Q: An arginine stands out on the mostly helical site of this phage tail assembly protein, where two loops of a nanobody meet it. How do the chains fit together at the start?

Target: MPLKPLLLNKKTFTFRDGQSVELHEPTLFQLQKANKAGDDVAQIKSLLFDCTMGELDERFLNGLPLEEFERLAKLVSEFRGIDSKNLDRV

Starting nanobody: QVQLQESGGGLVQAGGSLRLSCAASGNIALLGAIGWYRQAPGKERELVASIIGYDDTDYADSVKGRFTISRDNAKNTVYLQMNSLKPEDTAVYYCAAAGFAAMFLPVLEESDYKYWGQGTQVTVSS

Co-folded model of the target and the binder:
């Protein structure tokens, strides 16, 4: 019997107008894809698309105020520290 | 495409201080890592200080307690405050940055830094 995919940690982002979207932590594949996506903005767009299951597409993201885009990127960056800094004793 | 330009280098006596600045053409809030490397004549380039992700700072053992890396996203600038300078700190200092997704790599190496400045000379006289 094959293993089931793990449940991904998630965070909620709320835009300034009150709309919300749920972000899931990026998978290894999604990170590898983002690393190949070109410049820093393209990498963020790739992650935002994948981590919202396609809800934040390029058309929507290109229409965002810079401050909102930066807030989204910051939320994605917060998935980085989940395991590496909180390791306990074995 | 990010362009980086260092400034603030110069000649200083041992025990003195310098503040290096790195101005970026792209939005530094969207970069995955920013750091300072240095290279002394005849030596390999070495990492001095880095910010990975939002605020995860790291320093070479040789500069801990003396150097502070920081960024000011409003000014789109990264700083290296260098205090208690020693002749062994003499080098060309380079600002370097990596793309957003690089912050998720388990280990960042020099080759992961894709954007580099031209360097600024720091000379510490005894």
């Amino acid at each position: 019997m094959p293993l089931k995919p793990l449940l991904l940690n998630k965070k909620t982002f709320t835009f300034r107008d009150g709309q919300s979207v749920e972000l899931h932590e990026p998978t290894l594949f999604q990170l590898q894809k983002a690393n190949k996506a070109g410049d820093d903005v393209a990498q963020i767009k790739s992650l935002l698309f994948d981590c919202t299951m396609g809800e934040l597409d390029e058309r929507f993201l290109n229409g965002l105020p810079l401050e909102e885009f930066e807030r989204l990127a910051k939320l994605v960056s917060e998935f980085r520290g989940i395991d590496s800094k909180n390791l306990d004793r074995v | 495409q990010v362009q980086l330009q260092e400034s603030g280098g110069g000649l200083v006596q041992a025990g003195g201080s310098l503040r290096l600045s790195c101005a970026a053409s792209g939005n530094i809030a969207l970069l995955g890592a920013i750091g300072w490397y240095r290279q002394a004549p005849g030596k390999e380039r070495e990492l001095v200080a880095s910010i990975i992700g939002y605020d995860d700072t790291d320093y070479a053992d040789s500069v801990k307690g003396r150097f502070t890396i920081s960024r000011d996203n409003a000014k789109n600038t990264v700083y290296l405050q260098m205090n208690s300078l020693k002749p062994e700190d003499t080098a060309v200092y380079y600002c370097a940055a990596a793309g957003f997704a690089a912050m998720f790599l388990p280990v960042l190496e020099e080759s992961d830094y894709k954007y580099w400045g031209q360097g600024t000379q720091v000379t510490v006289s005894s």

A: Numbering each chain sequentially, that is target Arg80. It forms a salt bridge with binder Asp56 and touches binder Ile52, Met103 and Phe104. Nearby, binder Phe100 rests on target Ile44, Leu47, Ala73, Val76 and Ser77. All the structures and binding outcomes here come from computation, not experiment. Each variant is compared with the template, the best design so far.

Q: What happens with A101S and M103Y, both in CDR3?

A: Predicted binding is much weaker. Ser101 adds hydrogen bonds to target Asn35 and Gln43 but loses alanine's contact with Ala34. Tyr103 keeps the backbone hydrogen bond to target Arg80 without methionine's packing against it. Either loss could matter.

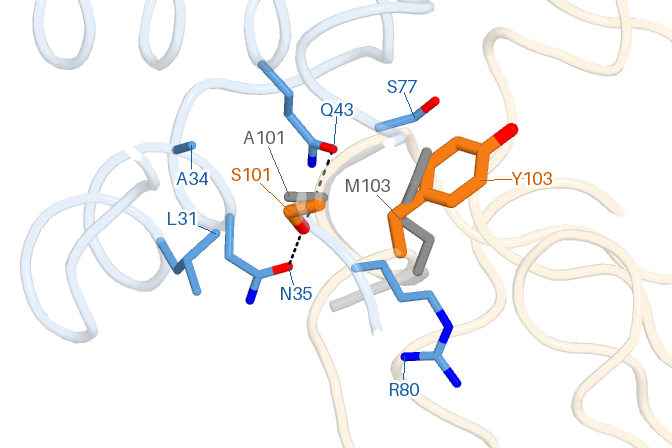
A101S and M103Y, with old side chains gray, new ones orange, and target residues including Asn35, Gln43 and Arg80 blue. In every panel, a dashed line is a polar contact in that particular model; some don't hold up in repeat predictions, and the text doesn't count them.

Q: And L30I, in CDR1?

A: This variant ranks worse. Leucine touches target Ile44 and Glu70, whereas isoleucine reaches only Ile44. Branching closer to the backbone probably fits this surface less well.

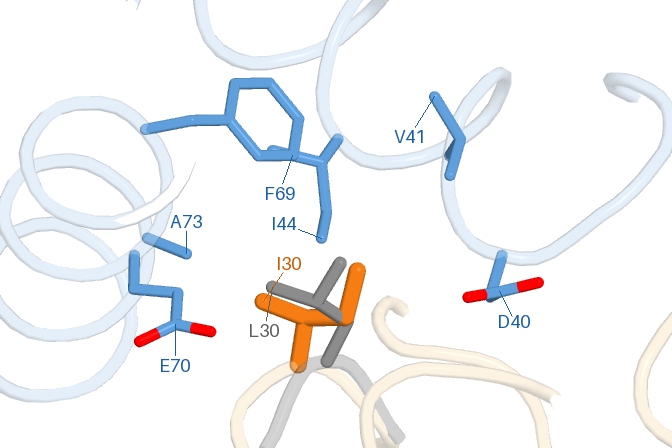
L30I beside target Ile44, Phe69 and Glu70.

Q: How about Y54L in CDR2 with F100W in CDR3?

A: The pair ranks far worse, and no reliable binding pose emerges. Tyr54 only grazes target Lys74, while Phe100 covers a largely hydrophobic patch. That makes the bulkier tryptophan a suspect, though the changes are not separated.

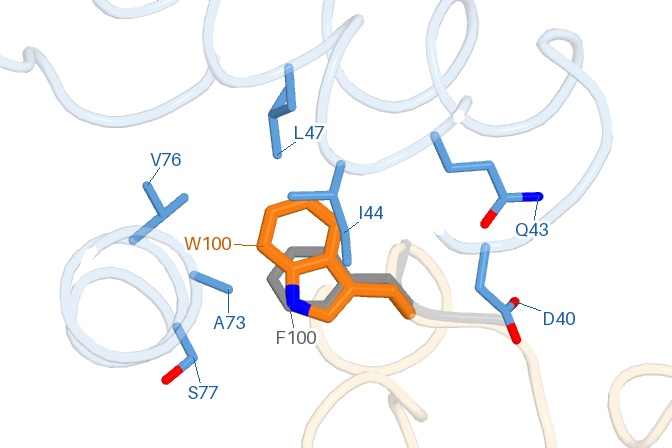
F100W with target Ile44, Leu47, Ala73 and Val76.

Q: What does N27S do in CDR1?

A: The modelled interface improves, and this becomes the template. Serine hydrogen-bonds to target Glu70 just as asparagine does, so the local contact does not explain the gain. New packing elsewhere may contribute: binder Tyr54 against target Ser77, and binder Asp56 against target Arg80.

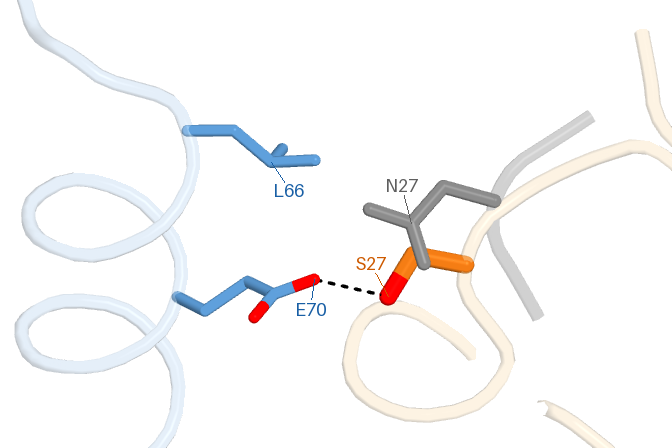
N27S near target Leu66 and Glu70.

Q: What about F100R?

A: It ranks far worse, and the nanobody cannot be placed with confidence. Phenylalanine lies against target Ile44, Leu47 and Val76, nonpolar side chains that presumably offer nothing to offset burying arginine's charge.

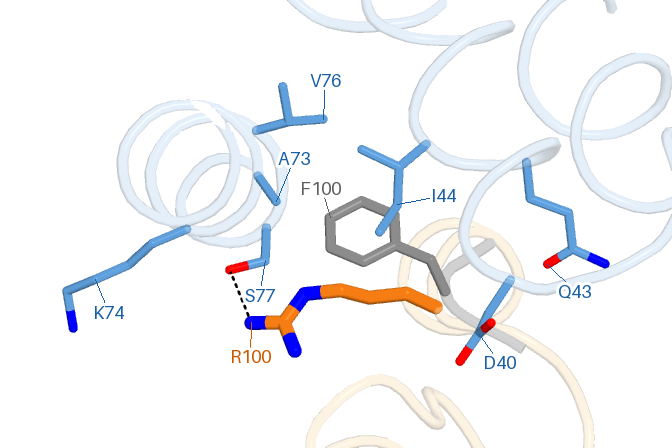
F100R with target Ile44, Ala73 and Val76.

Q: How does A29F fare in CDR1?

A: The modelled interface deteriorates sharply. Alanine just brushes target Glu70, while phenylalanine packs against Ile44, Glu70 and Ala73. However, the pose shifts and binder Leu30 loses target Ile44, Phe69 and Glu70. The new ring seems to displace a useful neighbour.

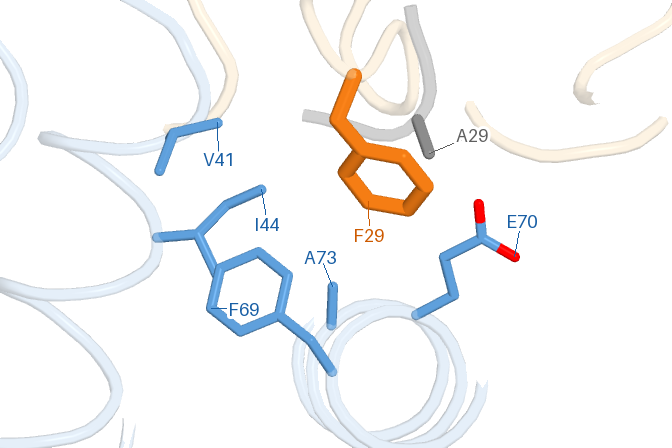
A29F near target Ile44, Glu70 and Ala73, with the old binder laid onto the new pose.

Q: And A101L, in CDR3?

A: Predicted binding is stronger, so Leu101 joins Ser27 in the template. Leucine keeps alanine's packing against target Ala34, Asn35 and Gln43 and reaches Leu47, probably filling spare room. The backbone hydrogen bond to Gln43 goes, and as the pose shifts, binder Ser27 trades its bond with target Glu70 for contact with Leu66.

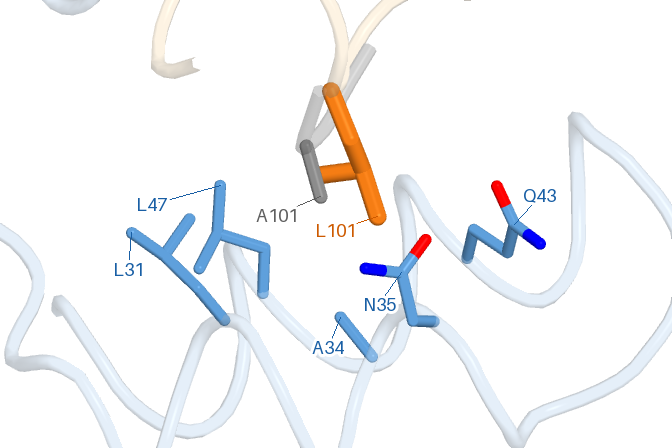
A101L among target Ala34, Asn35, Gln43 and Leu47.

Q: What comes of A29S?

A: The ranking hardly moves, and the template stays. Serine keeps alanine's contact with target Glu70 but not Phe69. In the adjusted pose, binder Ser27 and Leu30 regain Glu70, while binder Asp55 loses a salt bridge to target Lys74. These exchanges may cancel.

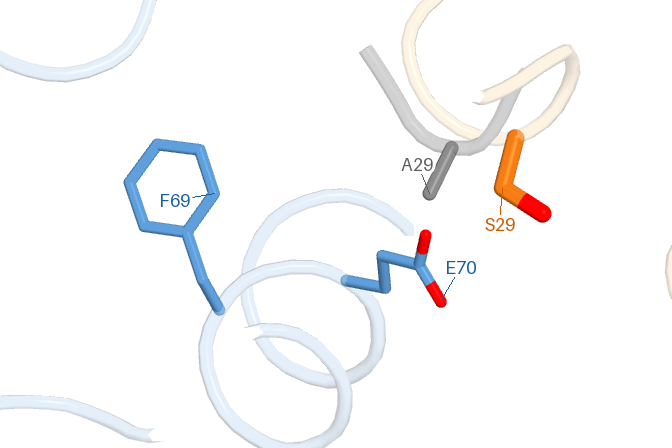
A29S beside target Phe69 and Glu70.

Q: What about P106Q, further along CDR3?

A: Predicted binding is about the same, so proline is retained. It touches target Arg89, whereas glutamine finds no lasting partner, suggesting that this peripheral contact is dispensable.

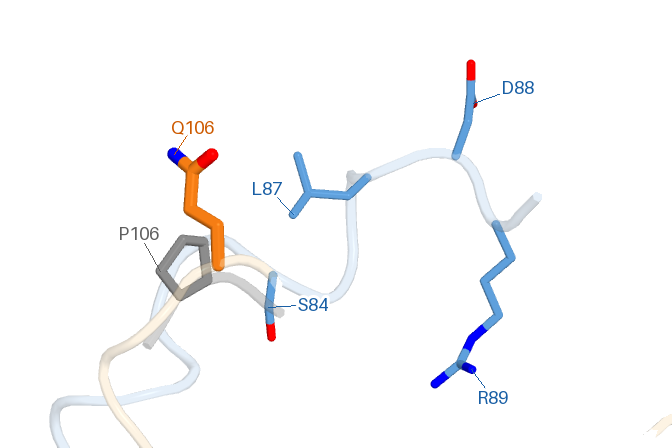
P106Q near target Leu87, Asp88 and Arg89.

Q: Suppose G53F in CDR2 comes with Y115F in CDR3?

A: That variant ranks far worse. Glycine scarcely meets the target, while Phe53 presses against its Ala73, Lys74 and Ser77, and the pose moves. Phe115 lacks the hydroxyl of tyrosine and loses the hydrogen bond to target Asp40. Crowding, the missing bond or both could be responsible.

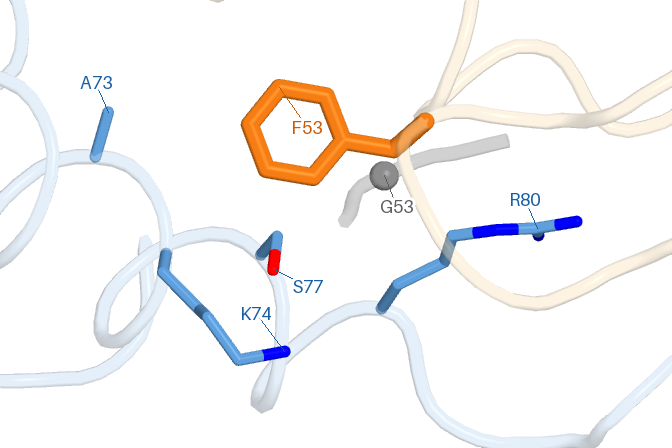
G53F with target Ala73, Lys74, Ser77 and Arg80.

Q: And I28L together with A29S, in CDR1?

A: The result is roughly level with the template, and neither change is kept. Binder position 28 has no stable target contact with either side chain. Ser29 again touches target Glu70 and gives up Phe69, much as it does alone.

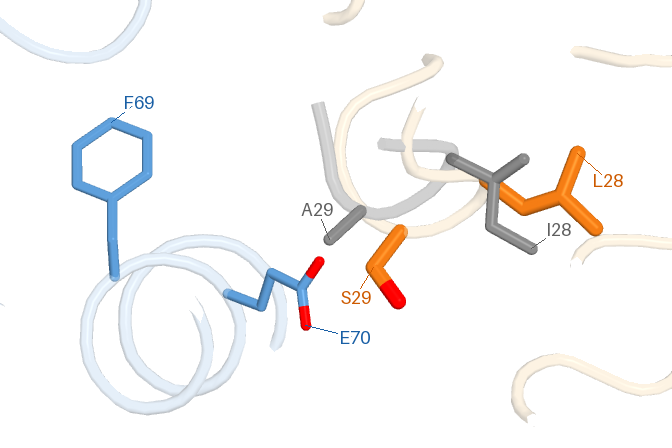
I28L and A29S with target Phe69 and Glu70.

Q: What does I52S do in CDR2?

A: It weakens predicted binding. Isoleucine lies against target Arg80, but serine makes no steady contact and the pose shifts. Arginine has a hydrocarbon stretch as well as a charged tip, so it plausibly benefits from a nonpolar neighbour.

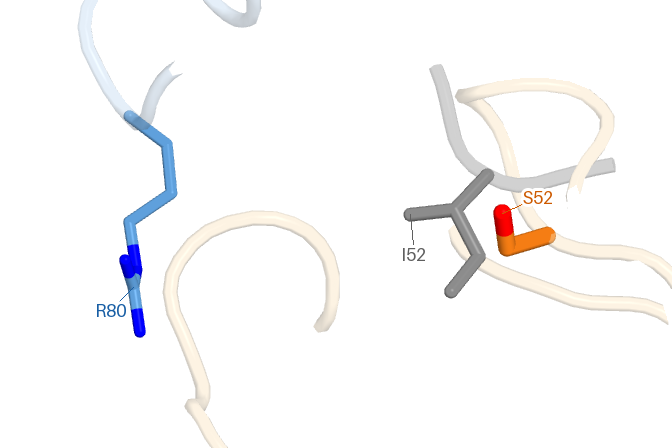
I52S beside target Arg80.

Q: How do Y54V and M103Q fare together?

A: The modelled interface improves, and both enter the template. Tyr54 touches target Ala73 and Lys74, whereas Val54 sits against Lys74, Ser77 and Glu78. Gln103 preserves methionine's packing and backbone hydrogen bond, and its amide adds a hydrogen bond to target Ser77. The shifted pose also returns binder Ser27 and Leu30 to target Glu70. Neither change can take the credit alone.

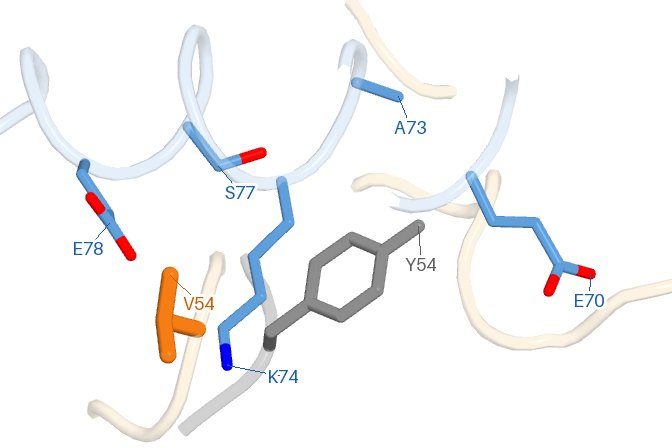
Y54V with target Ala73, Lys74, Ser77 and Glu78.

Q: What about S27R?

A: Predicted binding is essentially unchanged, so serine stays. Arginine replaces the hydrogen bond to target Glu70 with a salt bridge and touches Leu66. The cost of desolvating and ordering a long, charged side chain may offset those gains.

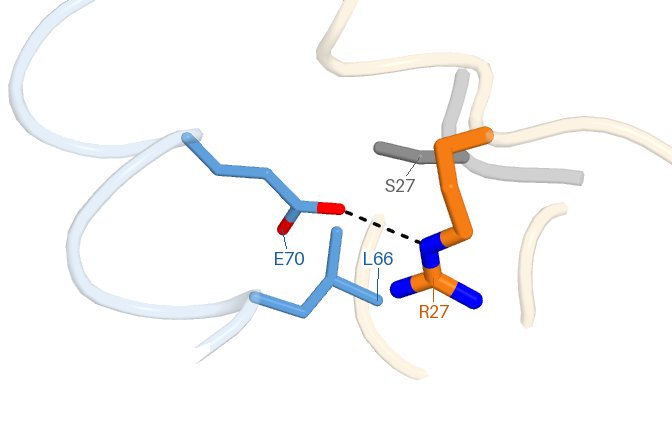
S27R near target Leu66 and Glu70.

Q: And L101F?

A: The modelled interface deteriorates markedly. Leucine contacts target Ala34, Asn35 and Gln43, while phenylalanine keeps only Ala34 and picks up the target's Leu31. The space that accepts leucine seems poorly shaped for a broad, rigid ring.

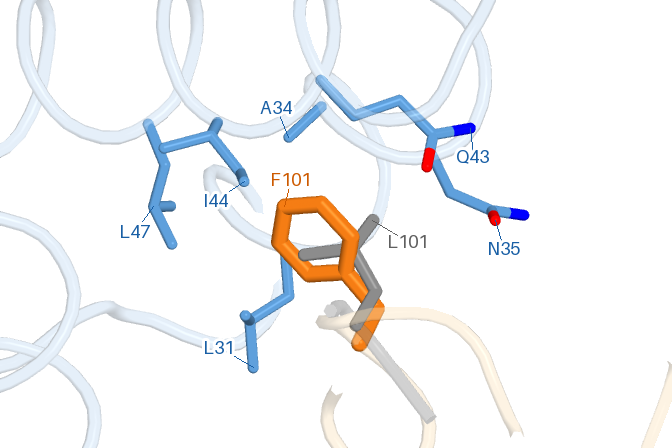
L101F among target Leu31, Ala34, Asn35 and Gln43.

Q: How does Y115R turn out?

A: It ranks about level and is not carried forward. A salt bridge to target Asp40 replaces tyrosine's hydrogen bond and packing, but binder Lys114 loses its own bridge to that aspartate. In effect, one charge pair seems to replace another.

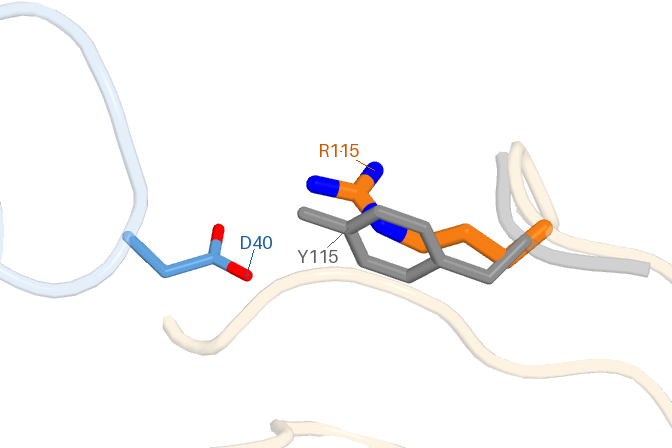
Y115R beside target Asp40.

Q: What happens with L30Y?

A: Predicted binding is weaker. Tyrosine retains leucine's contacts with target Ile44, Phe69 and Glu70 and adds Val41, so the contacts do not explain the decline.

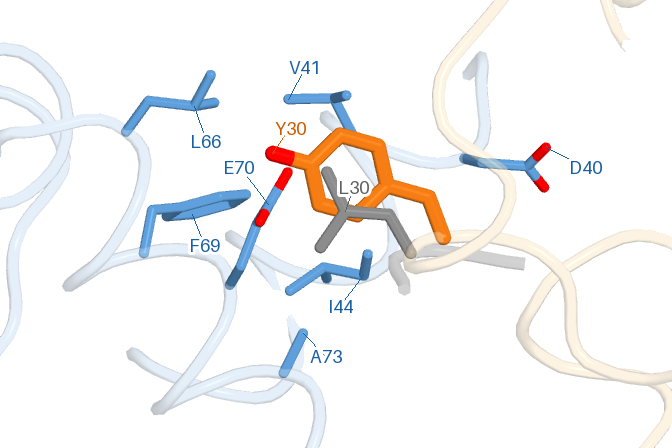
L30Y with target Val41, Ile44, Phe69 and Glu70.

Q: What about A29F paired with Q103S?

A: This variant ranks far worse. Phe29 loses alanine's contact with target Glu70 and only skims Ala73. Ser103 keeps the backbone bond to target Arg80, but loses glutamine's hydrogen bond to Ser77 and its packing against both residues. A29F also does badly alone on an earlier template, so serine's share is uncertain.

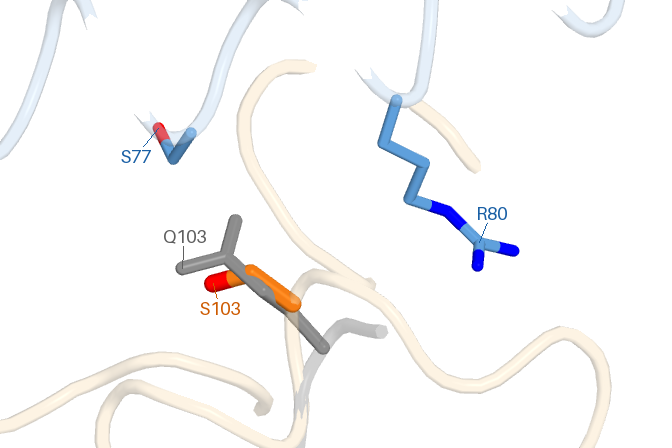
Q103S beside target Ser77 and Arg80.

Q: And V54I with F100W?

A: The modelled interface deteriorates. Ile54 touches the same target residues as valine. Trp100 keeps phenylalanine's contacts with target Ile44, Ala73 and Val76, adding Leu47 and a hydrogen bond to Ser77. Nothing in these contacts accounts for the loss, though both larger side chains could strain the fit.

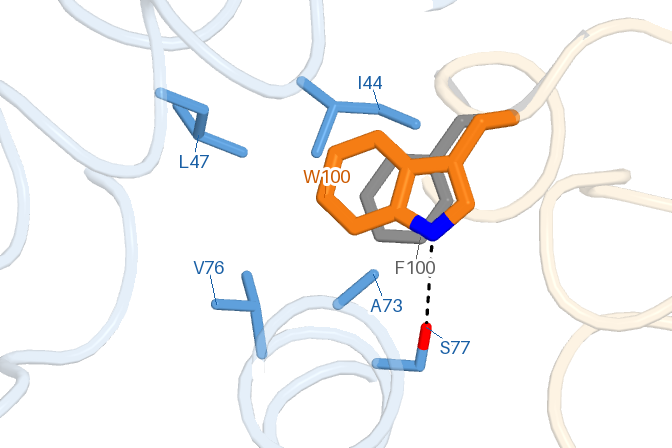
F100W among target Ile44, Leu47, Ala73, Val76 and Ser77.

Q: Which design is best overall?

A: The template carrying N27S, Y54V, A101L and M103Q. It ranks far better than the start, and its interface is predicted with confidence.

Final nanobody: QVQLQESGGGLVQAGGSLRLSCAASGSIALLGAIGWYRQAPGKERELVASIIGVDDTDYADSVKGRFTISRDNAKNTVYLQMNSLKPEDTAVYYCAAAGFLAQFLPVLEESDYKYWGQGTQVTVSS

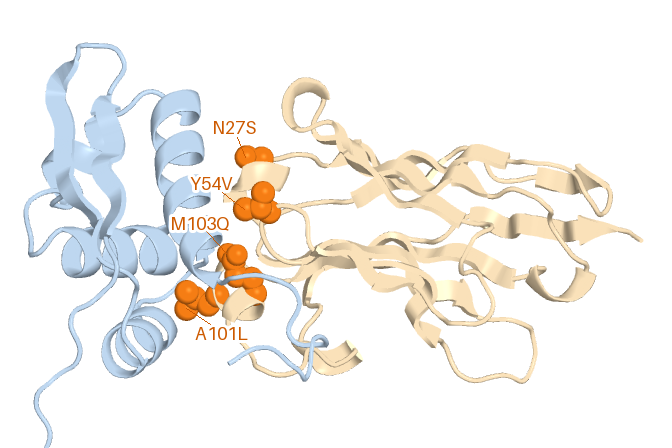
The whole final complex, with the target pale blue, the binder pale orange and side chains that differ from the start as orange spheres.

Q: So what does this target want from a binder?

A: The predictions favor a hydrophobic CDR3 core of well-matched shapes: Phe100 on target Ile44, Ala73 and Val76, Leu101 against target Ala34, Asn35 and Gln43, and Phe104 on target Leu31, Val76 and Arg80. In CDR1 they prefer leucine at 30, over target Ile44 and Phe69, beside a small residue at 29. Serine or arginine at 27 can pair with target Glu70.

Around target Arg80, the favored design combines nonpolar Ile52 with a salt bridge from Asp56, although Asp56, like Phe104, is never varied. Binder Val54 and Gln103 are favored as a pair near target Ser77. Target Asp40 accepts a hydrogen bond or a positive charge from binder position 115.

The predictions argue against arginine at binder position 100, phenylalanine at 29 or 101, isoleucine or tyrosine at 30, and serine at 52. Tryptophan at 100 and phenylalanine at 53 also look unpromising, though each appears only alongside another change. Bigger side chains often add contacts here without strengthening predicted binding, so fit appears to matter more than bulk.